Biochemist: The target is the small subunit of NADH-dependent nitrite reductase, and the binder is a 63-residue minibinder.

Target sequence: MTDLIAEQTMVRVCTVADLEVERGRAALLGDEQVALFLLPDGTVYGVSNLDPYSGANVISRGIVGSRGDAPTVASPLHKQVFDLRTGVCLETQGKADAALRVWPVVVIGDDVHVDVSASATAGERGE

Starting binder sequence: MEVKMLEVVEVDKTKDKKEMLKKMDEELERVSKSKLGIEVINIQAKLNEDGEYVIWFHYTYLN

A model of the two together, with the target as the first chain:
């Protein structure tokens, strides 16, 4: 087994100061719109800005909340609630299951970085 | 990789498609006159639960 230092495509996006606690901020990374969320504990989450239920790129304007231990964002249009850690839709509002794509986010010094090589979408591979 | 910070803005909403298109054109005109170097990345109008077209613009600043 090889201990890989993963080839990282870490993209510097902004400073932590560019984010407000519990308010999303969108960035365009190549062809992807990523919504960044800074939480009170200092963690930054990156999820797709695309709301899969409405087809609008508006997740960054969603309402931050929690469900148990999960930090969440609710869509500003259709009110589905997504887990910011996994992208899983926790409250579908009576619609089919869907999820947000998620990216790892790392803060290095004052800078927010997104690992664009490591995105994931729950259930993308054949549910 | 190109990185742009976006401002995602609800600029207006209406139940009337013709008014929706007019409002989109008005916002494009406002942006074209801006001295701030605003680029429109995306425009979307989507129905909300009340049957209104909600008009979203995605901006970036070229500075």
């Amino acid at each position: 087994m090889t201990d890989l230092i993963a080839e990282q495509t870490m993209v510097r996006v902004c400073t932590v100061a560019d984010l407000e606690v519990e308010r999303g901020r969108a960035a365009l990374l190549g062809d992807e719109q990523v919504a960044l969320f800074l939480l009170p504990d200092g963690t930054v989450y990156g999820v797709s800005n695309l709301d899969p239920y409405s087809g609008a790129n508006v997740i960054s304007r969603g309402i931050v909340g929690s469900r148990g231990d999960a930090p969440t964002v609710a869509s500003p249009l259709h009110k589905q609630v997504f887990d910011l850690r996994t992208g899983v839709c926790l409250e579908t509002q009576g619609k089919a299951d869907a999820a947000l794509r998620v990216w790892p986010v790392v803060v290095i010094g004052d800078d927010v970085h997104v690992d664009v090589s490591a995105s994931a979408t729950a259930g993308e591979r054949g549910e | 990789m190109e990185v742009k910070m976006l401002e995602v803005v609800e600029v207006d909403k209406t139940k009337d498609k013709k008014e929706m298109l007019k409002k989109m054109d008005e916002e494009l005109e406002r942006v074209s006159k801006s001295k701030l170097g605003i680029e429109v990345i995306n425009i979307q109008a989507k129905l909300n639960e009340d049957g209104e077209y909600v008009i979203w613009f995605h901006y970036t600043y070229l500075n």

Where does the binder sit?

Structural biologist: All structures and outcomes here are computed predictions, not experimental measurements. The binder's first strand pairs with the target strand spanning R25 to L29, beside target V11 and V13. Its third and fourth strands face the target loops around S54 to R61 and L77 to K79. The starting sequence is our first working design.

Biochemist: Does I41L/N42S strengthen the binder's hold on the target?

Structural biologist: No, predicted binding stays roughly where it was. Both positions lie in the binder's third strand. Residue 41 only grazes target L28 as either isoleucine or leucine, and serine gives up N42's faint contact with target Q33 and N57. Binder K46 gains a hydrogen bond to the target's S54 backbone, without evident benefit. Neither mutation is kept.

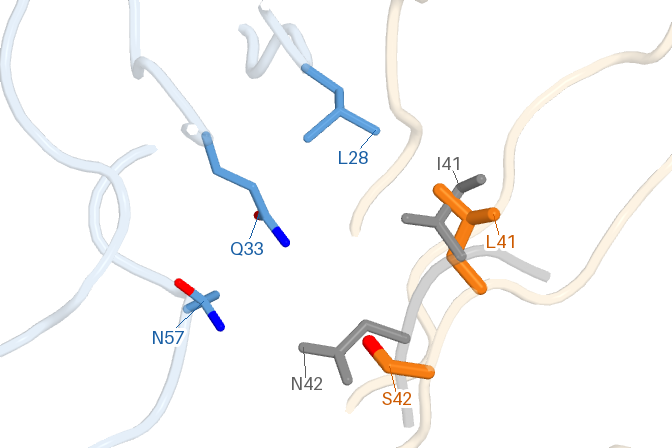
I41L/N42S near target L28, Q33 and N57, with old side chains in gray, new ones in orange and target residues in blue. Only one of the repeated predictions is pictured each time, with dashes for its possible hydrogen bonds; the text goes by what most predictions agree on, which may be fewer bonds.

Biochemist: Does E2D make the binder less effective?

Structural biologist: No, it is predicted to be equally effective. This loop residue hydrogen-bonds to target G30, backbone to backbone, so shortening the acidic side chain leaves the bond intact. E2 stays.

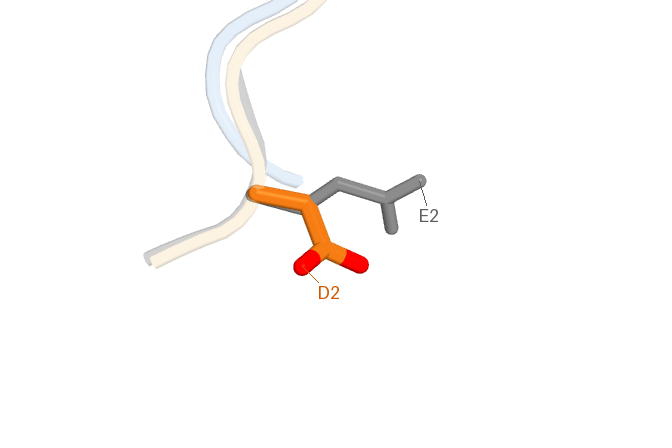
E2D, with no target residue close enough to be drawn.

Biochemist: Is the L47M design a weaker or stronger partner for the target?

Structural biologist: Apparently neither, by prediction. This third-strand residue uses its backbone to hydrogen-bond with target H78, and methionine, another hydrophobic residue, does the same. We keep L47.

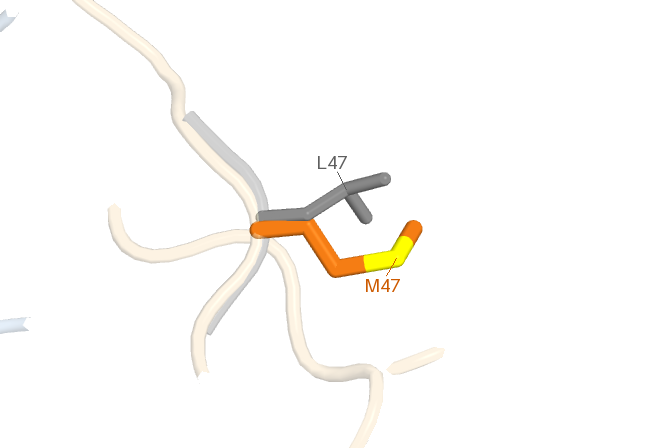
L47M, with no target residue near enough to show.

Biochemist: True or false: L6Y/K46E would outperform the working design in binding.

Structural biologist: False, it is predicted to underperform. Binder L6, in the loop after the first strand, makes a backbone hydrogen bond with target A26 and nestles against A26, A27, L28 and Q33. Binder K46, in the third strand, rests on target G55 and A56. The mutant cannot be placed reliably, so its contacts are unknown. Tyrosine may be too bulky, or the charge reversal may hurt, but the two effects can't be separated. Both mutations are dropped.

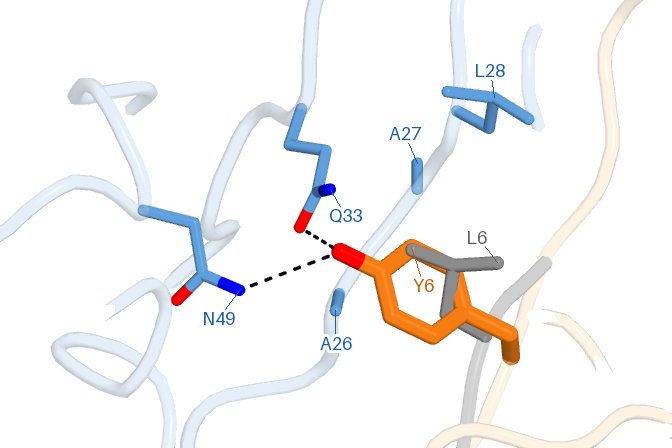
L6Y with target A26, A27, L28, Q33 and N49.

Biochemist: Does H58T strengthen the binder's grip?

Structural biologist: Yes, it greatly strengthens predicted binding. In the binder's fourth strand, H58 hydrogen-bonds to target Q33 and the N57 backbone and presses against N57. Threonine only brushes those residues. Meanwhile, binder N42 gains a hydrogen bond to target Q33, and binder M1 settles against target G30. My inference is that the histidine ring costs more in crowding or burial than its hydrogen bonds repay. Threonine also suits a strand well. H58T enters the working design.

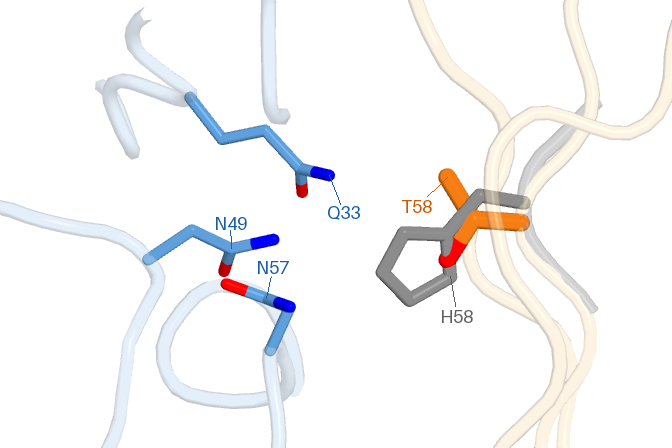
H58T with target Q33, N49 and N57.

Biochemist: Does K4W/L6A render the binder less effective?

Structural biologist: Yes, far less effective in the prediction. Binder K4, in the first strand, pairs its backbone with target L28 and also lies against it, while binder L6 covers the neighboring patch around target A26. No dependable bound arrangement emerges for the mutant. Alanine would remove most of leucine's packing surface, and tryptophan might obstruct the strand pairing. Either could be responsible, and neither is kept.

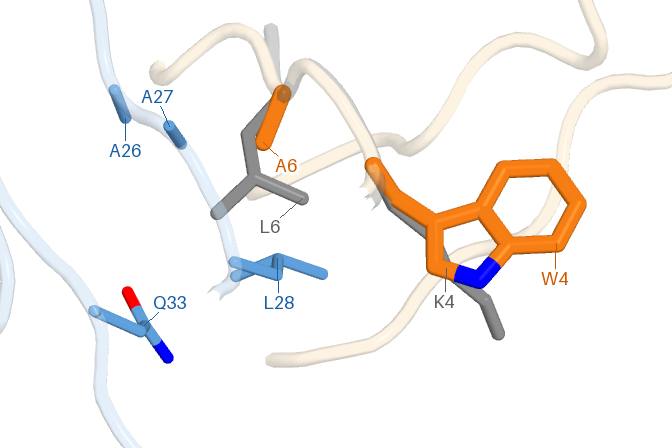
K4W/L6A with target A26, A27, L28 and Q33.

Biochemist: Is the L47Q design a weaker or stronger partner?

Structural biologist: Weaker, it appears from the prediction. The backbone hydrogen bond to target H78 survives, so the contacts don't explain the loss. Since methionine is tolerated and polar glutamine is not, a hydrophobic side chain here may support the binder's own fold. L47 stays.

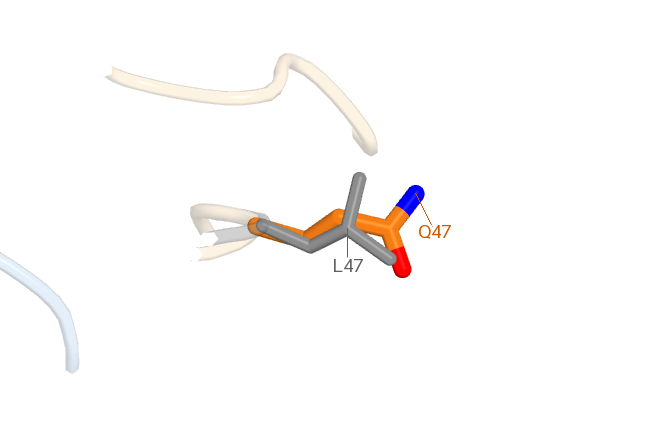
L47Q, with no target residue within drawing range.

Biochemist: True or false: Q44E/T58L would bind better than the working design.

Structural biologist: False, it is expected to bind less well. Binder Q44, in the third strand, lies against target A56 and hydrogen-bonds to the G55 and N57 backbones and the N57 side chain. Glutamate retains only the A56 contact and the bond to the N57 backbone. Leucine at 58 lightly touches target Q33, N49 and N57. Among other shifts, binder E7 gains a salt bridge with target R25, while binder N42 loses its bond to target Q33. Losing glutamine's hydrogen-bond donor plausibly hurts, but so might the extra bulk at 58. The working design stands.

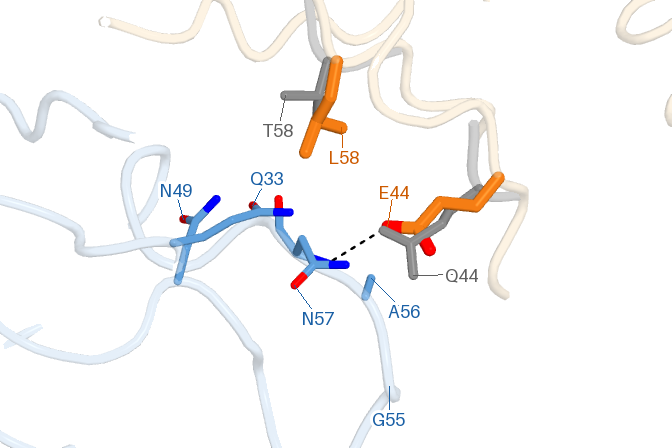
Q44E/T58L with target Q33, N49, G55, A56 and N57.

Biochemist: Does N48H tighten the hold on the target?

Structural biologist: No, predicted binding gets much weaker. N48, at the end of the binder's third strand, skims target L77 and H78, whereas histidine skims only L77. The binder also loses L47's backbone bond to target H78 and V54's packing against target L77. The larger ring may push this region away from the target loop, so even a lightly contacting position can matter. N48 is retained.

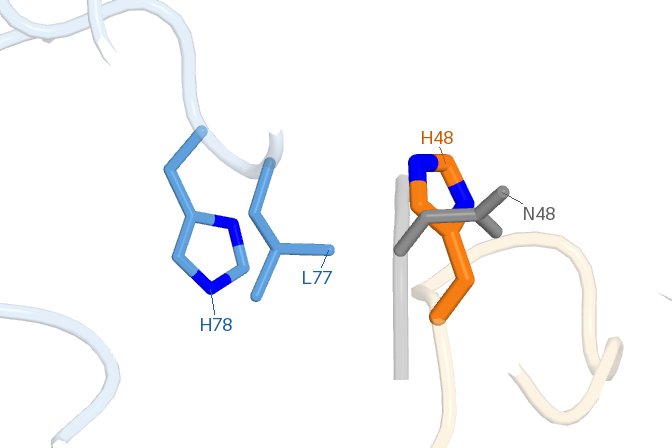
N48H with target L77 and H78.

Biochemist: Does V3S make the binder less effective?

Structural biologist: Yes, it is predicted to be less effective. V3, in the binder's first strand, sits against hydrophobic target V13 and L29. Serine trades that for a hydrogen bond to the target's R12 backbone. Binder E2 also loses its bond to target G30, and binder K4 and M5 lose packing against target L28 and A27, respectively. The salt bridge from binder E7 to target R25 appears, but the new polar contacts seem a poor substitute for a hydrophobic anchor. We keep V3.

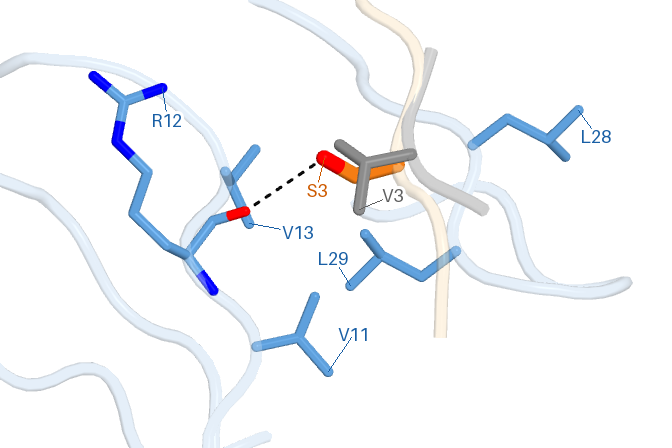
V3S with target V11, R12, V13, L28 and L29.

Biochemist: Is the L47F design a weaker or stronger partner?

Structural biologist: Apparently neither, as modelled. The backbone bond to target H78 persists. Binder E7 and E49 gain salt bridges with target R25 and K79, respectively, while binder K46 loses contact with target L77, for no net advantage. This fits the idea that position 47 needs hydrophobic character more than a particular shape. Leucine remains.

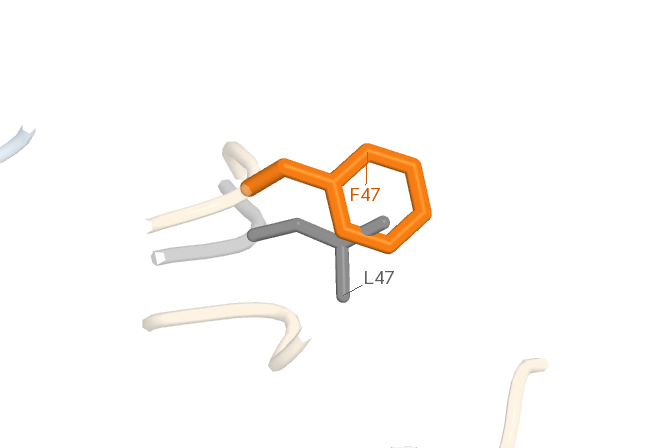
L47F, with no target residue close enough to appear.

Biochemist: True or false: E49Q/F57L would outperform the working design.

Structural biologist: True, it is predicted to bind better. In a binder loop, E49 only grazes target L77, H78 and K79. Glutamine pairs its backbone with L77, hydrogen-bonds to the H78 backbone and lies against H78 and K79. Binder residue 57, in the fourth strand, makes no lasting target contact before or after. Elsewhere, binder N48 gains packing against target L77 and binder E7 bridges to target R25, while binder K46 shifts from target L77 to G55 and binder N42 loses its bond to target Q33. The closer loop fit may explain the gain, but F57L could act through the binder's fold. Both are carried forward.

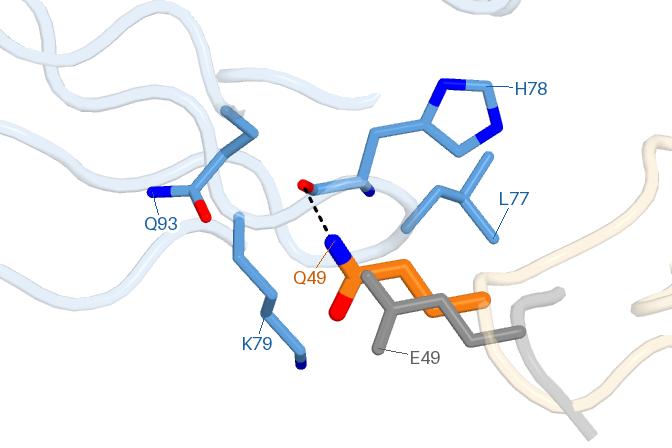
E49Q with target L77, H78, K79 and Q93.

Biochemist: Does L6I strengthen the interaction?

Structural biologist: No, computed binding gets weaker. Isoleucine keeps the backbone bond to target A26 and the packing against A26, A27 and Q33, but loses L28. Binder K4 also stops packing against target L28, although binder V8 gains contact with target V58. Branching nearer the backbone probably fits this patch less well, even at the same size. L6 stays.

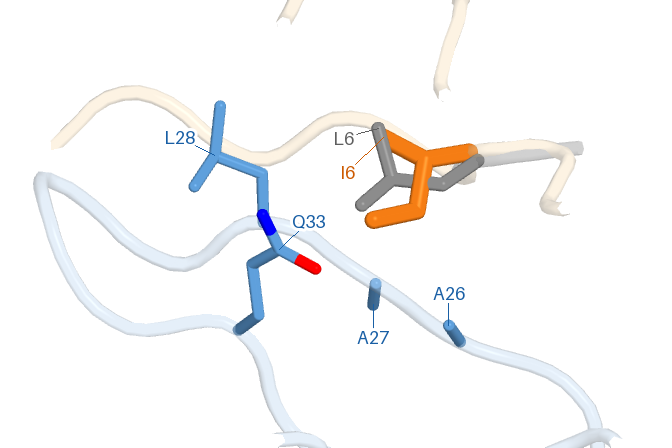
L6I with target A26, A27, L28 and Q33.

Biochemist: Does V8Q render the binder less effective?

Structural biologist: Yes, it is predicted to be far less effective. V8, in the binder's second strand, leans on target R61. Glutamine keeps that contact and adds hydrogen bonds to target N49, S60 and the N57 backbone. However, binder Q44 loses its bond to target G55, and binder K46 and W56 lose packing against target G55 and L77, respectively. The longer side chain may wedge the surfaces apart, and its new bonds may merely replace bonds to water. V8 is retained.

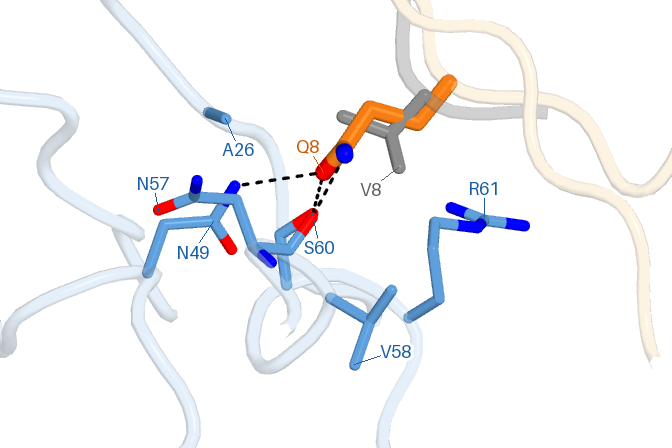
V8Q with target A26, N49, N57, V58, S60 and R61.

Biochemist: Is the K46A design a weaker or stronger partner?

Structural biologist: Stronger, the prediction suggests. Lysine lies across target G55 and A56, while alanine only brushes S54, A56 and L77. Nearby, binder Q44 gains a hydrogen bond to target N57. Removing a long, charged side chain may spare the cost of immobilizing and partly burying it, and let Q44 fit better. K46A joins the working design.

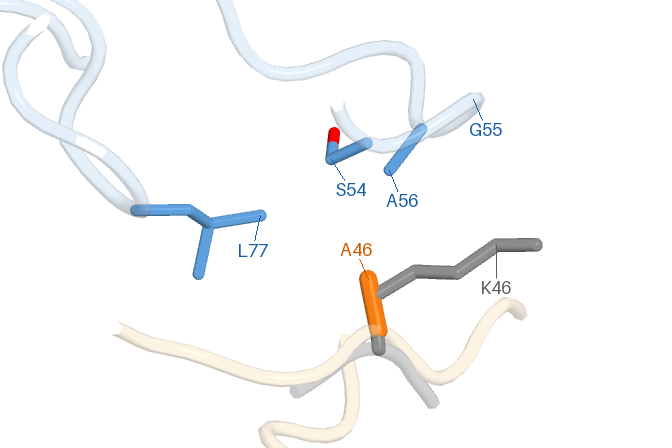
K46A with target S54, G55, A56 and L77.

Biochemist: True or false: Q49E would outperform the working design.

Structural biologist: False, the two are predicted to tie. Glutamate keeps the backbone pairing with target L77 and the packing against K79, and exchanges the H78 contacts for a salt bridge with K79. Glutamine is therefore dispensable here. That hints at a role for F57L in the earlier gain, although K46A has since changed the setting. Q49 stays.

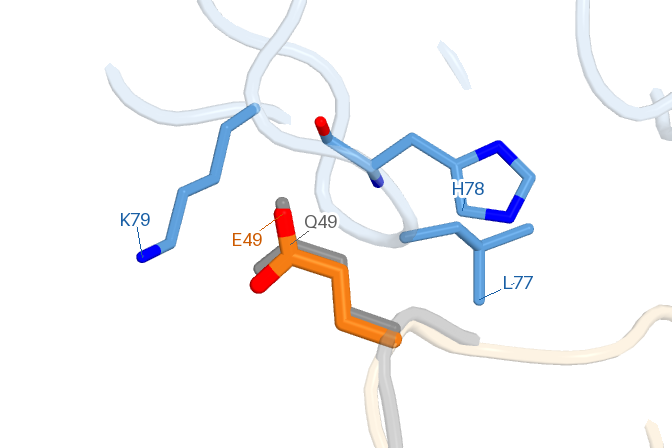
Q49E with target L77, H78 and K79.

Biochemist: Which design comes out best overall?

Structural biologist: The one carrying K46A/E49Q/F57L/H58T, which is predicted to bind far better than the start.

Its sequence: MEVKMLEVVEVDKTKDKKEMLKKMDEELERVSKSKLGIEVINIQAALNQDGEYVIWLTYTYLN

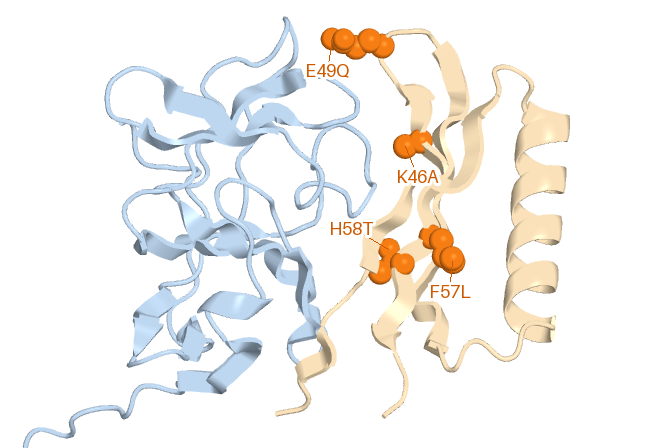
The whole final complex, with the target in pale blue, the binder in pale orange and the K46A/E49Q/F57L/H58T side chains as orange spheres.

Biochemist: So what does this target want from a binder?

Structural biologist: The predictions favor backbone pairing from binder residues 2, 4 and 6 to target G30, L28 and A26, backed by hydrophobic packing from binder M1, V3, M5 and L6. Valine is preferred to serine at 3, and leucine to isoleucine at 6.

Against the target loops, the favored design has a compact valine at 8, a hydrogen-bonding glutamine at 44, and small residues at 46 and 58. Binder V54 and W56 cover target L77, with W56 also reaching target V58 and R61, though neither binder position is varied here. Position 47 does best with a hydrophobic side chain and 48 with asparagine over histidine, while 49 accepts glutamine or glutamate alongside binder L57.

The predictions argue against polar replacements at 3, 8 and 47, and against histidine at 48 or 58. They favor preserving the overall fit over adding hydrogen bonds that disturb neighboring contacts.